# Mutating a nanobody against a Spo0A homolog

The starting design is a 118-residue nanobody set against the helices, strand and loops of the stage 0 sporulation protein A homolog from Desulfosporosinus. Every structure and effect described here is computed rather than measured.

Target sequence: MGLSTILVVDDNYGIRRLMYEFLTQEGYLVKLASDGQMALQMIKEEKPRLILLDLRMPGLGGMQTLTKLRELDLCGDTAVVMMSAYFDAKDLKKSVQEGLIKYFIIKPFDLLEIRVLIHDLMRGDIDQRENIIS

Starting nanobody: QWQLVESGGGLVQAGGSLRLSCTASGFTFSRYFMGWYRQTAGNEREWVAFITIFGRTYYADSVKGRFTISRDNAKNTVYLQMNSLKPEDTAVYYCAARYSGSLEGIHWGQGTPVTVSS

Predicted complex (target, then binder):
Amino acid sequence: MGLSTILVVDDNYGIRRLMYEFLTQEGYLVKLASDGQMALQMIKEEKPRLILLDLRMPGLGGMQTLTKLRELDLCGDTAVVMMSAYFDAKDLKKSVQEGLIKYFIIKPFDLLEIRVLIHDLMRGDIDQRENIIS
Amino acid sequence: QWQLVESGGGLVQAGGSLRLSCTASGFTFSRYFMGWYRQTAGNEREWVAFITIFGRTYYADSVKGRFTISRDNAKNTVYLQMNSLKPEDTAVYYCAARYSGSLEGIHWGQGTPVTVSS
Repeated sequence: MGLSTILVVDDNYGIRRLMYEFLTQEGYLVKLASDGQMALQMIKEEKPRLILLDLRMPGLGGMQTLTKLRELDLCGDTAVVMMSAYFDAKDLKKSVQEGLIKYFIIKPFDLLEIRVLIHDLMRGDIDQRENIIS
Repeated sequence: QWQLVESGGGLVQAGGSLRLSCTASGFTFSRYFMGWYRQTAGNEREWVAFITIFGRTYYADSVKGRFTISRDNAKNTVYLQMNSLKPEDTAVYYCAARYSGSLEGIHWGQGTPVTVSS
């Protein structure tokens, strides 16, 4: 996958279609996976620049998919953004403390908030904002 | 360089109201999700409310319908309007800031105590 490629991993067809249409309009090349196993196979073939990964999926869920990506050294510099409902964040807090998850998008989506985050991650601008804090 | 300064805490009777404020400096406030947490002695901090960069709000079940979070980006300030207060709301309330969509780098205020008496 190319430098502008985003892989969206979600078992919900409506969410995959929404993200495809939105992110394509934003100028990104979008690939879709309906589950974690499909995502792993697609990433083995070509690494995307960014992965939007649903937390709750049947079979291989979002956290298990992320763990396998790291165990198999498939991530490299790929940014991973978890898609979750906010109240699921209790489970995410432990994963953040362990350094597994850095970014998230809250369902149901606010497309303007998604545009801001994706743009910053695809350009690498998020480190600049952290430097302002420091 | 980061600063989050809470104010507005105090002693209030059950059924009463308080408005907490948190003023931020040292970062681009409009790019940060803002939230309120609370903590009682011997317990972990509990999430209370959260507001995104475009103003979407979320609340813990225990405060829905009674508390309202809002933000004023021009004043770098987030507010928590607390109505119909109960003794169970007694806690130290903390302002928190998190970069939009980031789960790392949460910044905390020093806290403002709220006591709700019977």

Numbering is sequential along each chain, not by an antibody scheme. In the binder's CDR3, Gly101 and Leu103 form backbone hydrogen bonds with target Phe104 and Lys102. CDR2 covers target Ile106, Glu113 and Val116, while Arg31 of CDR1 forms a salt bridge with target Asp120. Each mutant is made from, and compared with, the best design so far, called the incumbent.

## 1. S100H

For S100H, the model expects binding to hold. Ser100 in CDR3 only grazes target Leu117, whereas histidine packs against Val116 and Leu117 and hydrogen-bonds to Asp120. These added contacts bring no clear advantage, and the starting design stays.

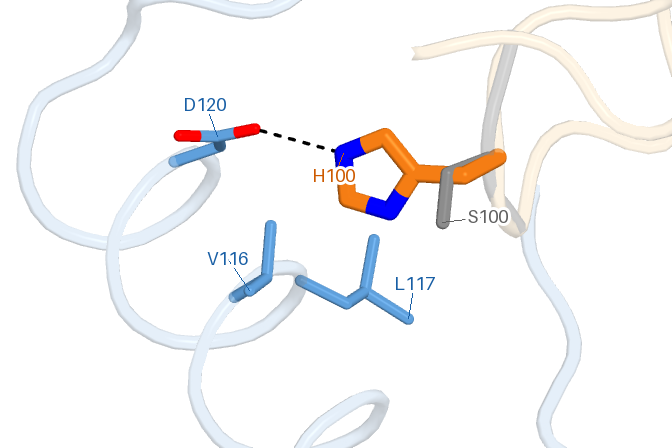
S100H is shown with the old side chain in gray, the new in orange, and target Val116, Leu117 and Asp120 in blue. Only one of the repeated predictions is pictured each time, with dashes for its possible hydrogen bonds; some don't hold up in repeat predictions, and the text doesn't count them.

## 2. E104V

With E104V present, the binder's predicted grip is about the same. Glu104 in CDR3 rests against target Lys102, but the mutant cannot be placed reliably, so valine's contacts are unknown. The mutation is set aside.

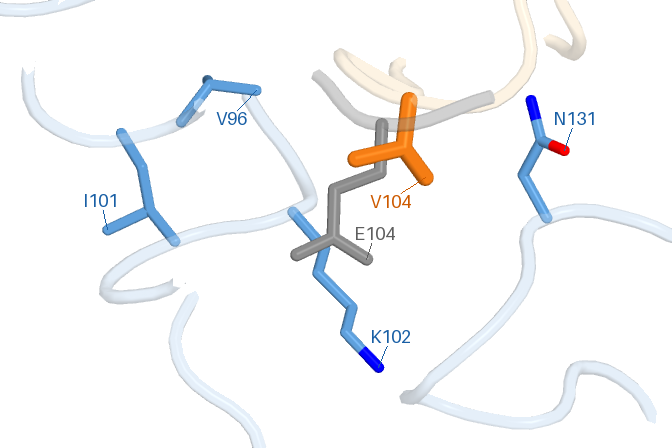
E104V appears beside target Val96, Ile101 and Lys102.

## 3. R31W and Y99L

When it comes to R31W with Y99L, predicted binding gets worse. The pair removes CDR1's salt bridge to target Asp120 and CDR3's hydrogen bonds to Asp120 and Arg129. Hydrophobic replacements may suit this charged patch poorly, though the mutant's pose is uncertain.

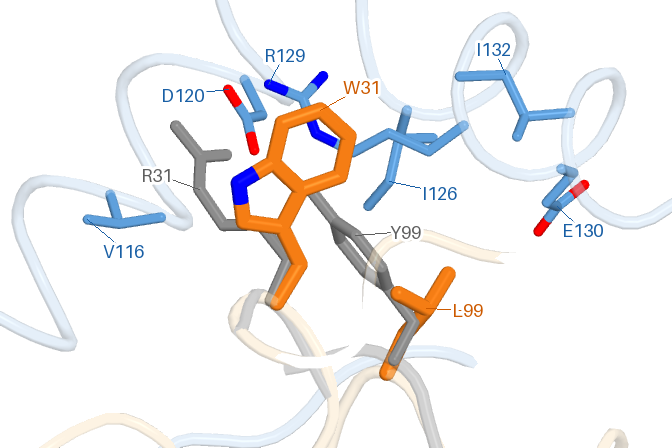
R31W and Y99L are overlaid on the earlier pose near target Val116, Asp120 and Arg129.

## 4. Y58F

The Y58F mutant outperforms the incumbent in the prediction and replaces it. Either ring at this CDR2 position packs against target Ile106, so shedding the hydroxyl may suit a nonpolar neighbor. Framework Glu44 also gains a salt bridge to target Lys93.

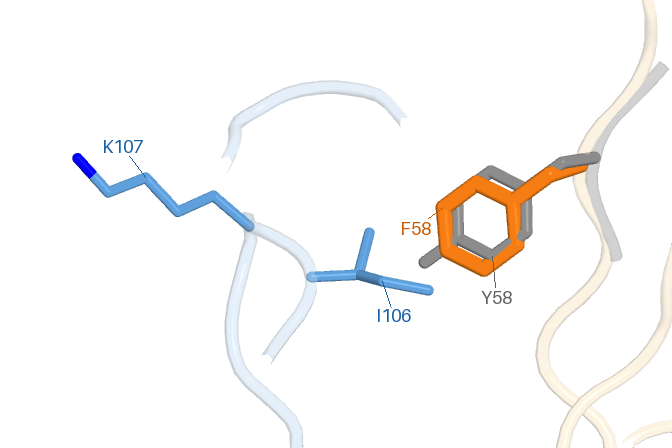
Y58F sits beside target Ile106 and Lys107.

## 5. G26I and S100H

As modelled, G26I and S100H render the binder stickier, and both are kept. Position 26 in CDR1 makes no lasting contact before or after, while His100 again reaches target Val116, Leu117 and Asp120. Binder Arg31 and Phe33 gain packing against target Val116 and Ile106, respectively. S100H alone was neutral before Y58F, so the gain cannot be assigned to either mutation.

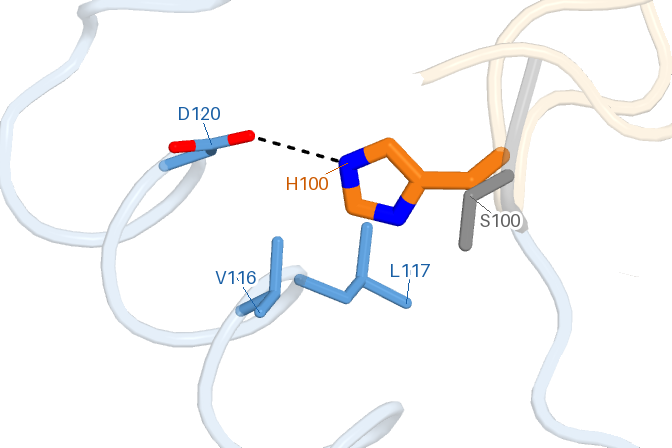
S100H is drawn with target Val116, Leu117 and Asp120.

## 6. F27Q, F33Y and R98F

The changes are F27Q, F33Y and R98F; the predicted effect is a far looser hold. In the incumbent's CDR1, Phe27 lies against target Arg129 and Phe33 against target Phe104 and Ile106, while Arg98 of CDR3 skims that same Phe104. The mutant has no dependable pose, leaving the cause unresolved.

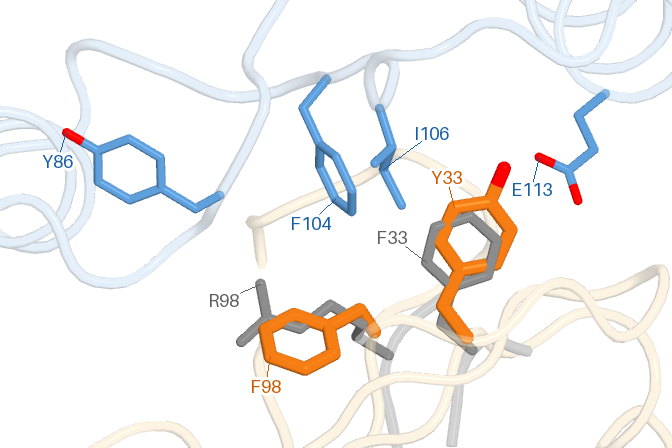
F33Y and R98F appear with target Tyr86, Phe104 and Ile106.

## 7. Y99R and E104V

For Y99R with E104V, the model expects binding to rise, and both CDR3 mutations carry forward. Tyr99 hydrogen-bonds to target Asp120 and touches Ile126; arginine instead makes a salt bridge to Asp120, plausibly a better match for the acid. Val104 only brushes target Val96 and Lys102. Binder His100 moves its hydrogen bond from target Asp120 to the Glu113 backbone. E104V's earlier neutrality hints at Arg99, but on a different background.

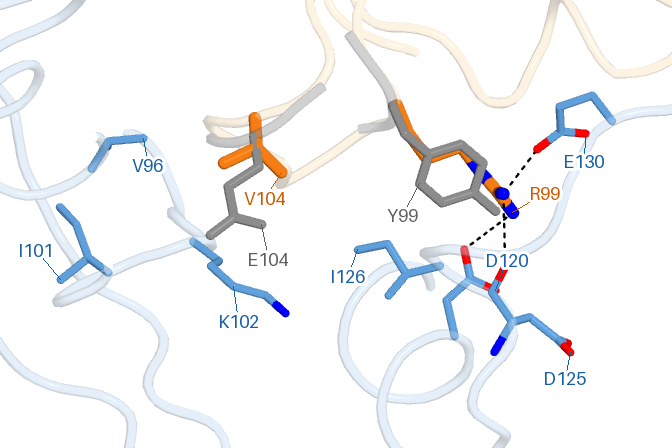
Y99R and E104V are shown with target Val96, Lys102, Asp120 and Ile126.

## 8. F33M, I53Q and R56Y

With F33M, I53Q and R56Y present, the hold is predicted to loosen greatly. The incumbent's Phe33 and Ile53 cover target Phe104 and Val116, and its Arg56 in CDR2 bonds to target Glu113 and the Pro108 backbone. Losing that charge could matter, but three mutations and an uncertain pose prevent attribution.

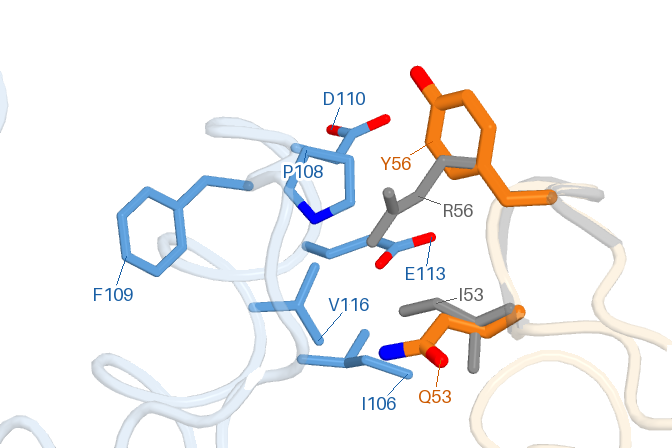
R56Y and I53Q are overlaid on the earlier pose near target Pro108, Asp110, Glu113 and Val116.

## 9. I53L

As for I53L, predicted binding gets much worse. Ile53 in CDR2 packs against target Val116, whereas leucine scarcely reaches Val116 or Glu113. Binder Leu103 also loses target Leu92, although Glu44 gains a salt bridge to target Lys93. Leucine's different branching may fit poorly in this incumbent.

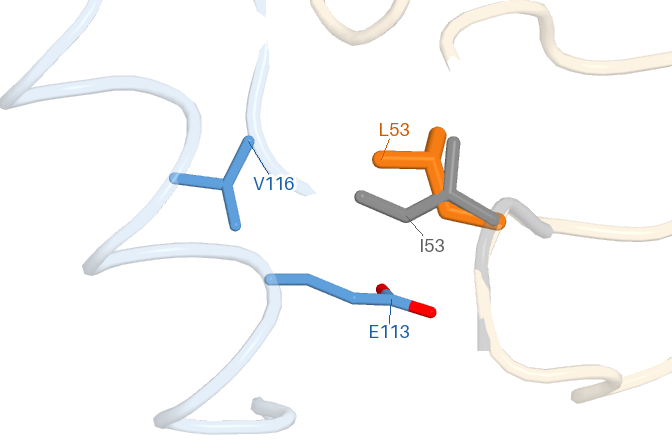
I53L faces target Glu113 and Val116.

## 10. T28V and T52N

The mutant carrying T28V and T52N falls far below the incumbent in predicted binding. Thr28 in CDR1 has no regular partner, but Thr52 in CDR2 packs against and hydrogen-bonds to target Glu113. T52N is therefore the likelier cause, though it is not tested alone and the mutant's placement is unreliable.

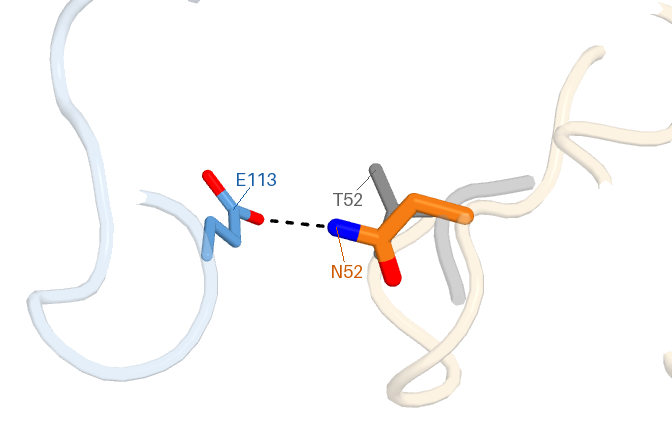
T52N is drawn next to target Glu113.

## 11. F33D, I53L and T57A

Together, F33D, I53L and T57A make the modelled binder stickier, and all three are kept. Asp33 gives up CDR1's packing on target Phe104, and binder Arg31 loses target Val116. In CDR2, position 57 still lacks a steady contact, but Leu53 now packs against target Glu113 and Val116. Since I53L alone was harmful, its companions may let it settle differently; the contacts do not fully explain the gain.

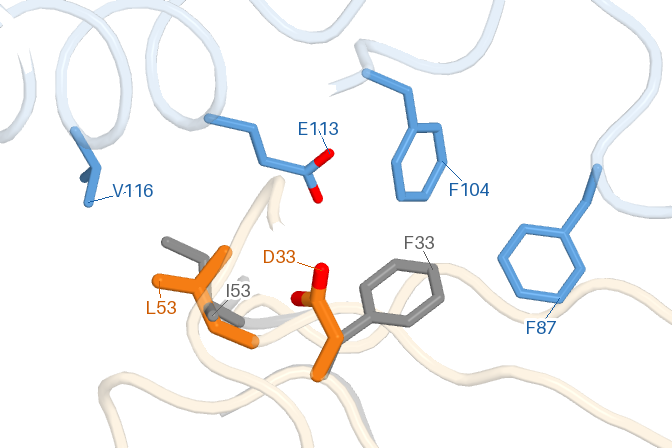
I53L and F33D appear with target Phe87, Phe104, Glu113 and Val116.

## 12. G101Y

The change is G101Y; the predicted hold is neither tighter nor looser. Tyrosine keeps this CDR3 position's backbone bond to target Phe104, packs against Phe104, Ile105, Ile106 and Leu117, and hydrogen-bonds to Glu113. Losses elsewhere may cancel this: binder Leu53, Arg99 and His100 release target Val116, Asp120 and Leu117, respectively. Glycine stays.

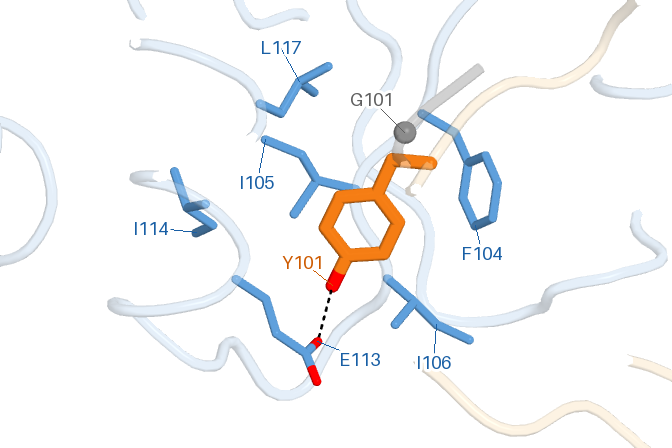
G101Y lies among target Phe104, Ile105, Ile106, Glu113 and Leu117.

## 13. H100Y and G101Y

For H100Y with G101Y, the model expects binding to fall sharply. Tyr100 packs against target Ile105, Glu113 and Leu117 but lacks histidine's Val116 contact and bond to the Glu113 backbone. Tyr101 now points toward target Tyr103, Asp120 and Leu121. Because G101Y alone is tolerated, H100Y is implicated, perhaps through crowding of adjacent rings.

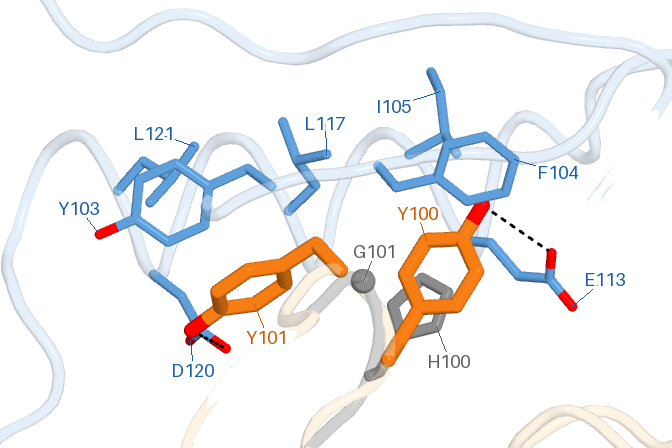
H100Y and G101Y are shown with target Tyr103, Ile105, Glu113, Leu117 and Asp120.

## 14. R56Y and S102I

Once R56Y and S102I are present, the computed grip loosens greatly. Tyr56 hydrogen-bonds to target Asp110 but forfeits arginine's Glu113 salt bridge and Pro108 backbone bond. In CDR3, Ile102 presses on target Tyr103 and Ile126, where serine made only light contacts. The pose shifts, and binder Phe54, His100 and Leu103 each lose some packing. Either mutation could be responsible.

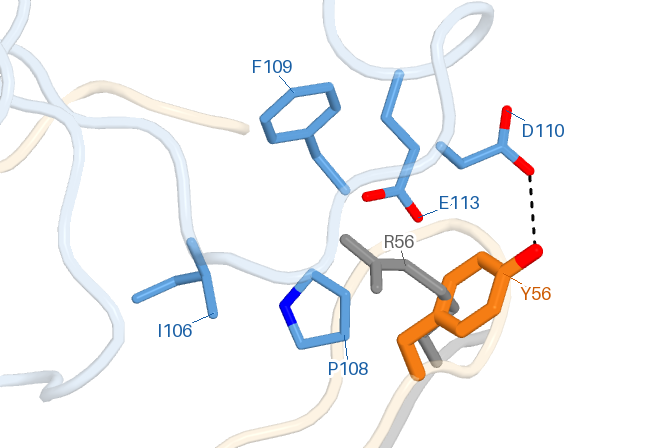
R56Y sits near target Pro108, Asp110 and Glu113.

## 15. F27L

When it comes to F27L, predicted binding stays about where it was. Neither side chain at this CDR1 position now engages the target steadily, which may explain the tolerance, although binder Leu53 loses target Val116. Phe27 is retained.

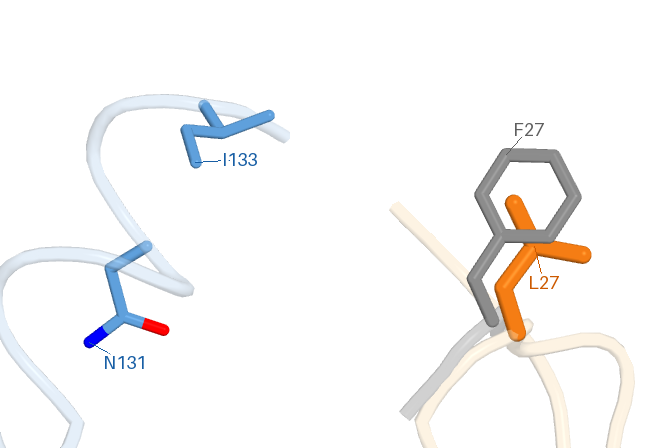
F27L is drawn with target Asn131 and Ile133.

## 16. Y32M and L103E

The mutant with Y32M and L103E is predicted to underperform the incumbent. Position 32 in CDR1 has no persistent contact either way. In CDR3, Glu103 keeps the backbone bond to target Lys102 but loses leucine's packing against target Leu92, Ile101 and Tyr103. A charge in this hydrophobic pocket is the probable cost, though L103E is not tested alone.

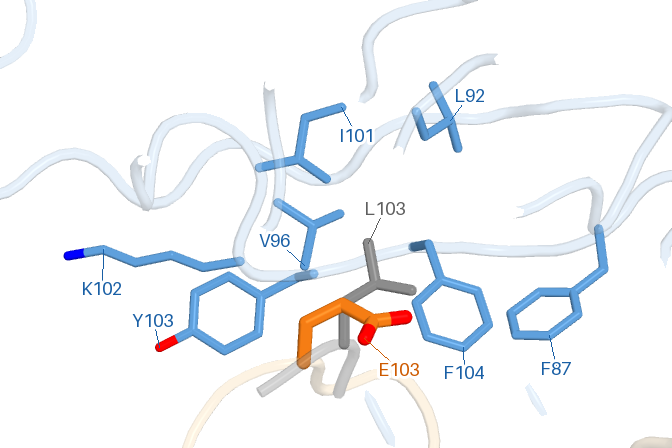
L103E lies among target Leu92, Val96, Ile101, Lys102, Tyr103 and Phe104.

## What the target asks of a binder

The best design is mutant 11, which carries G26I, F33D, I53L, T57A, Y58F, Y99R, S100H and E104V. It is predicted to bind far better than the start, with a confidently modelled interface.

Final nanobody: QWQLVESGGGLVQAGGSLRLSCTASIFTFSRYDMGWYRQTAGNEREWVAFITLFGRAFYADSVKGRFTISRDNAKNTVYLQMNSLKPEDTAVYYCAARRHGSLVGIHWGQGTPVTVSS

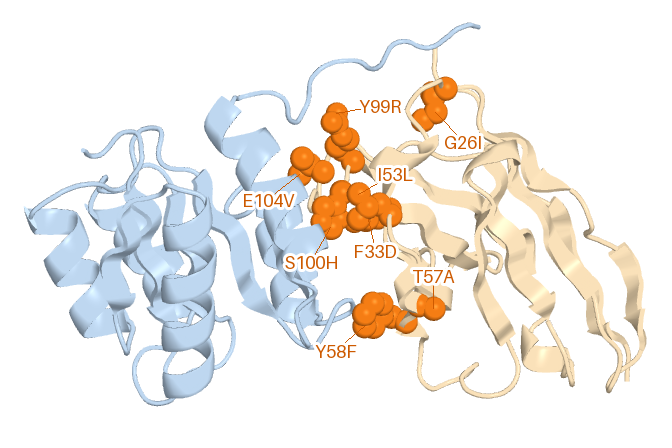
The final complex shows the target in pale blue and the binder in pale orange, with mutated side chains as orange spheres.

In CDR3, the predictions favor backbone pairing at positions 101 and 103, with a hydrophobic Leu103 in the pocket around target Leu92 and Val96. They also favor a positive Arg99 facing target Asp120 and Glu130, joined at Asp120 by CDR1's Arg31, and a His100 that both packs and hydrogen-bonds along the target helix.

In CDR2, they favor a small, polar Thr52 and a positive Arg56 around target Glu113, nonpolar residues at 53 and 54 over target Val116, and Phe58 against target Ile106. Binder Trp47 and Phe50 add aromatic packing on target Phe87, and Glu44 pairs with target Lys93.

Judging mostly from combined mutations, the predictions discourage replacing Thr52 or Arg56, charging position 103, removing the polar partners of target Asp120, or placing tyrosines at both 100 and 101. Leu53 is favored only in the company of Asp33 and Ala57, and extra contacts alone do not ensure better predicted binding.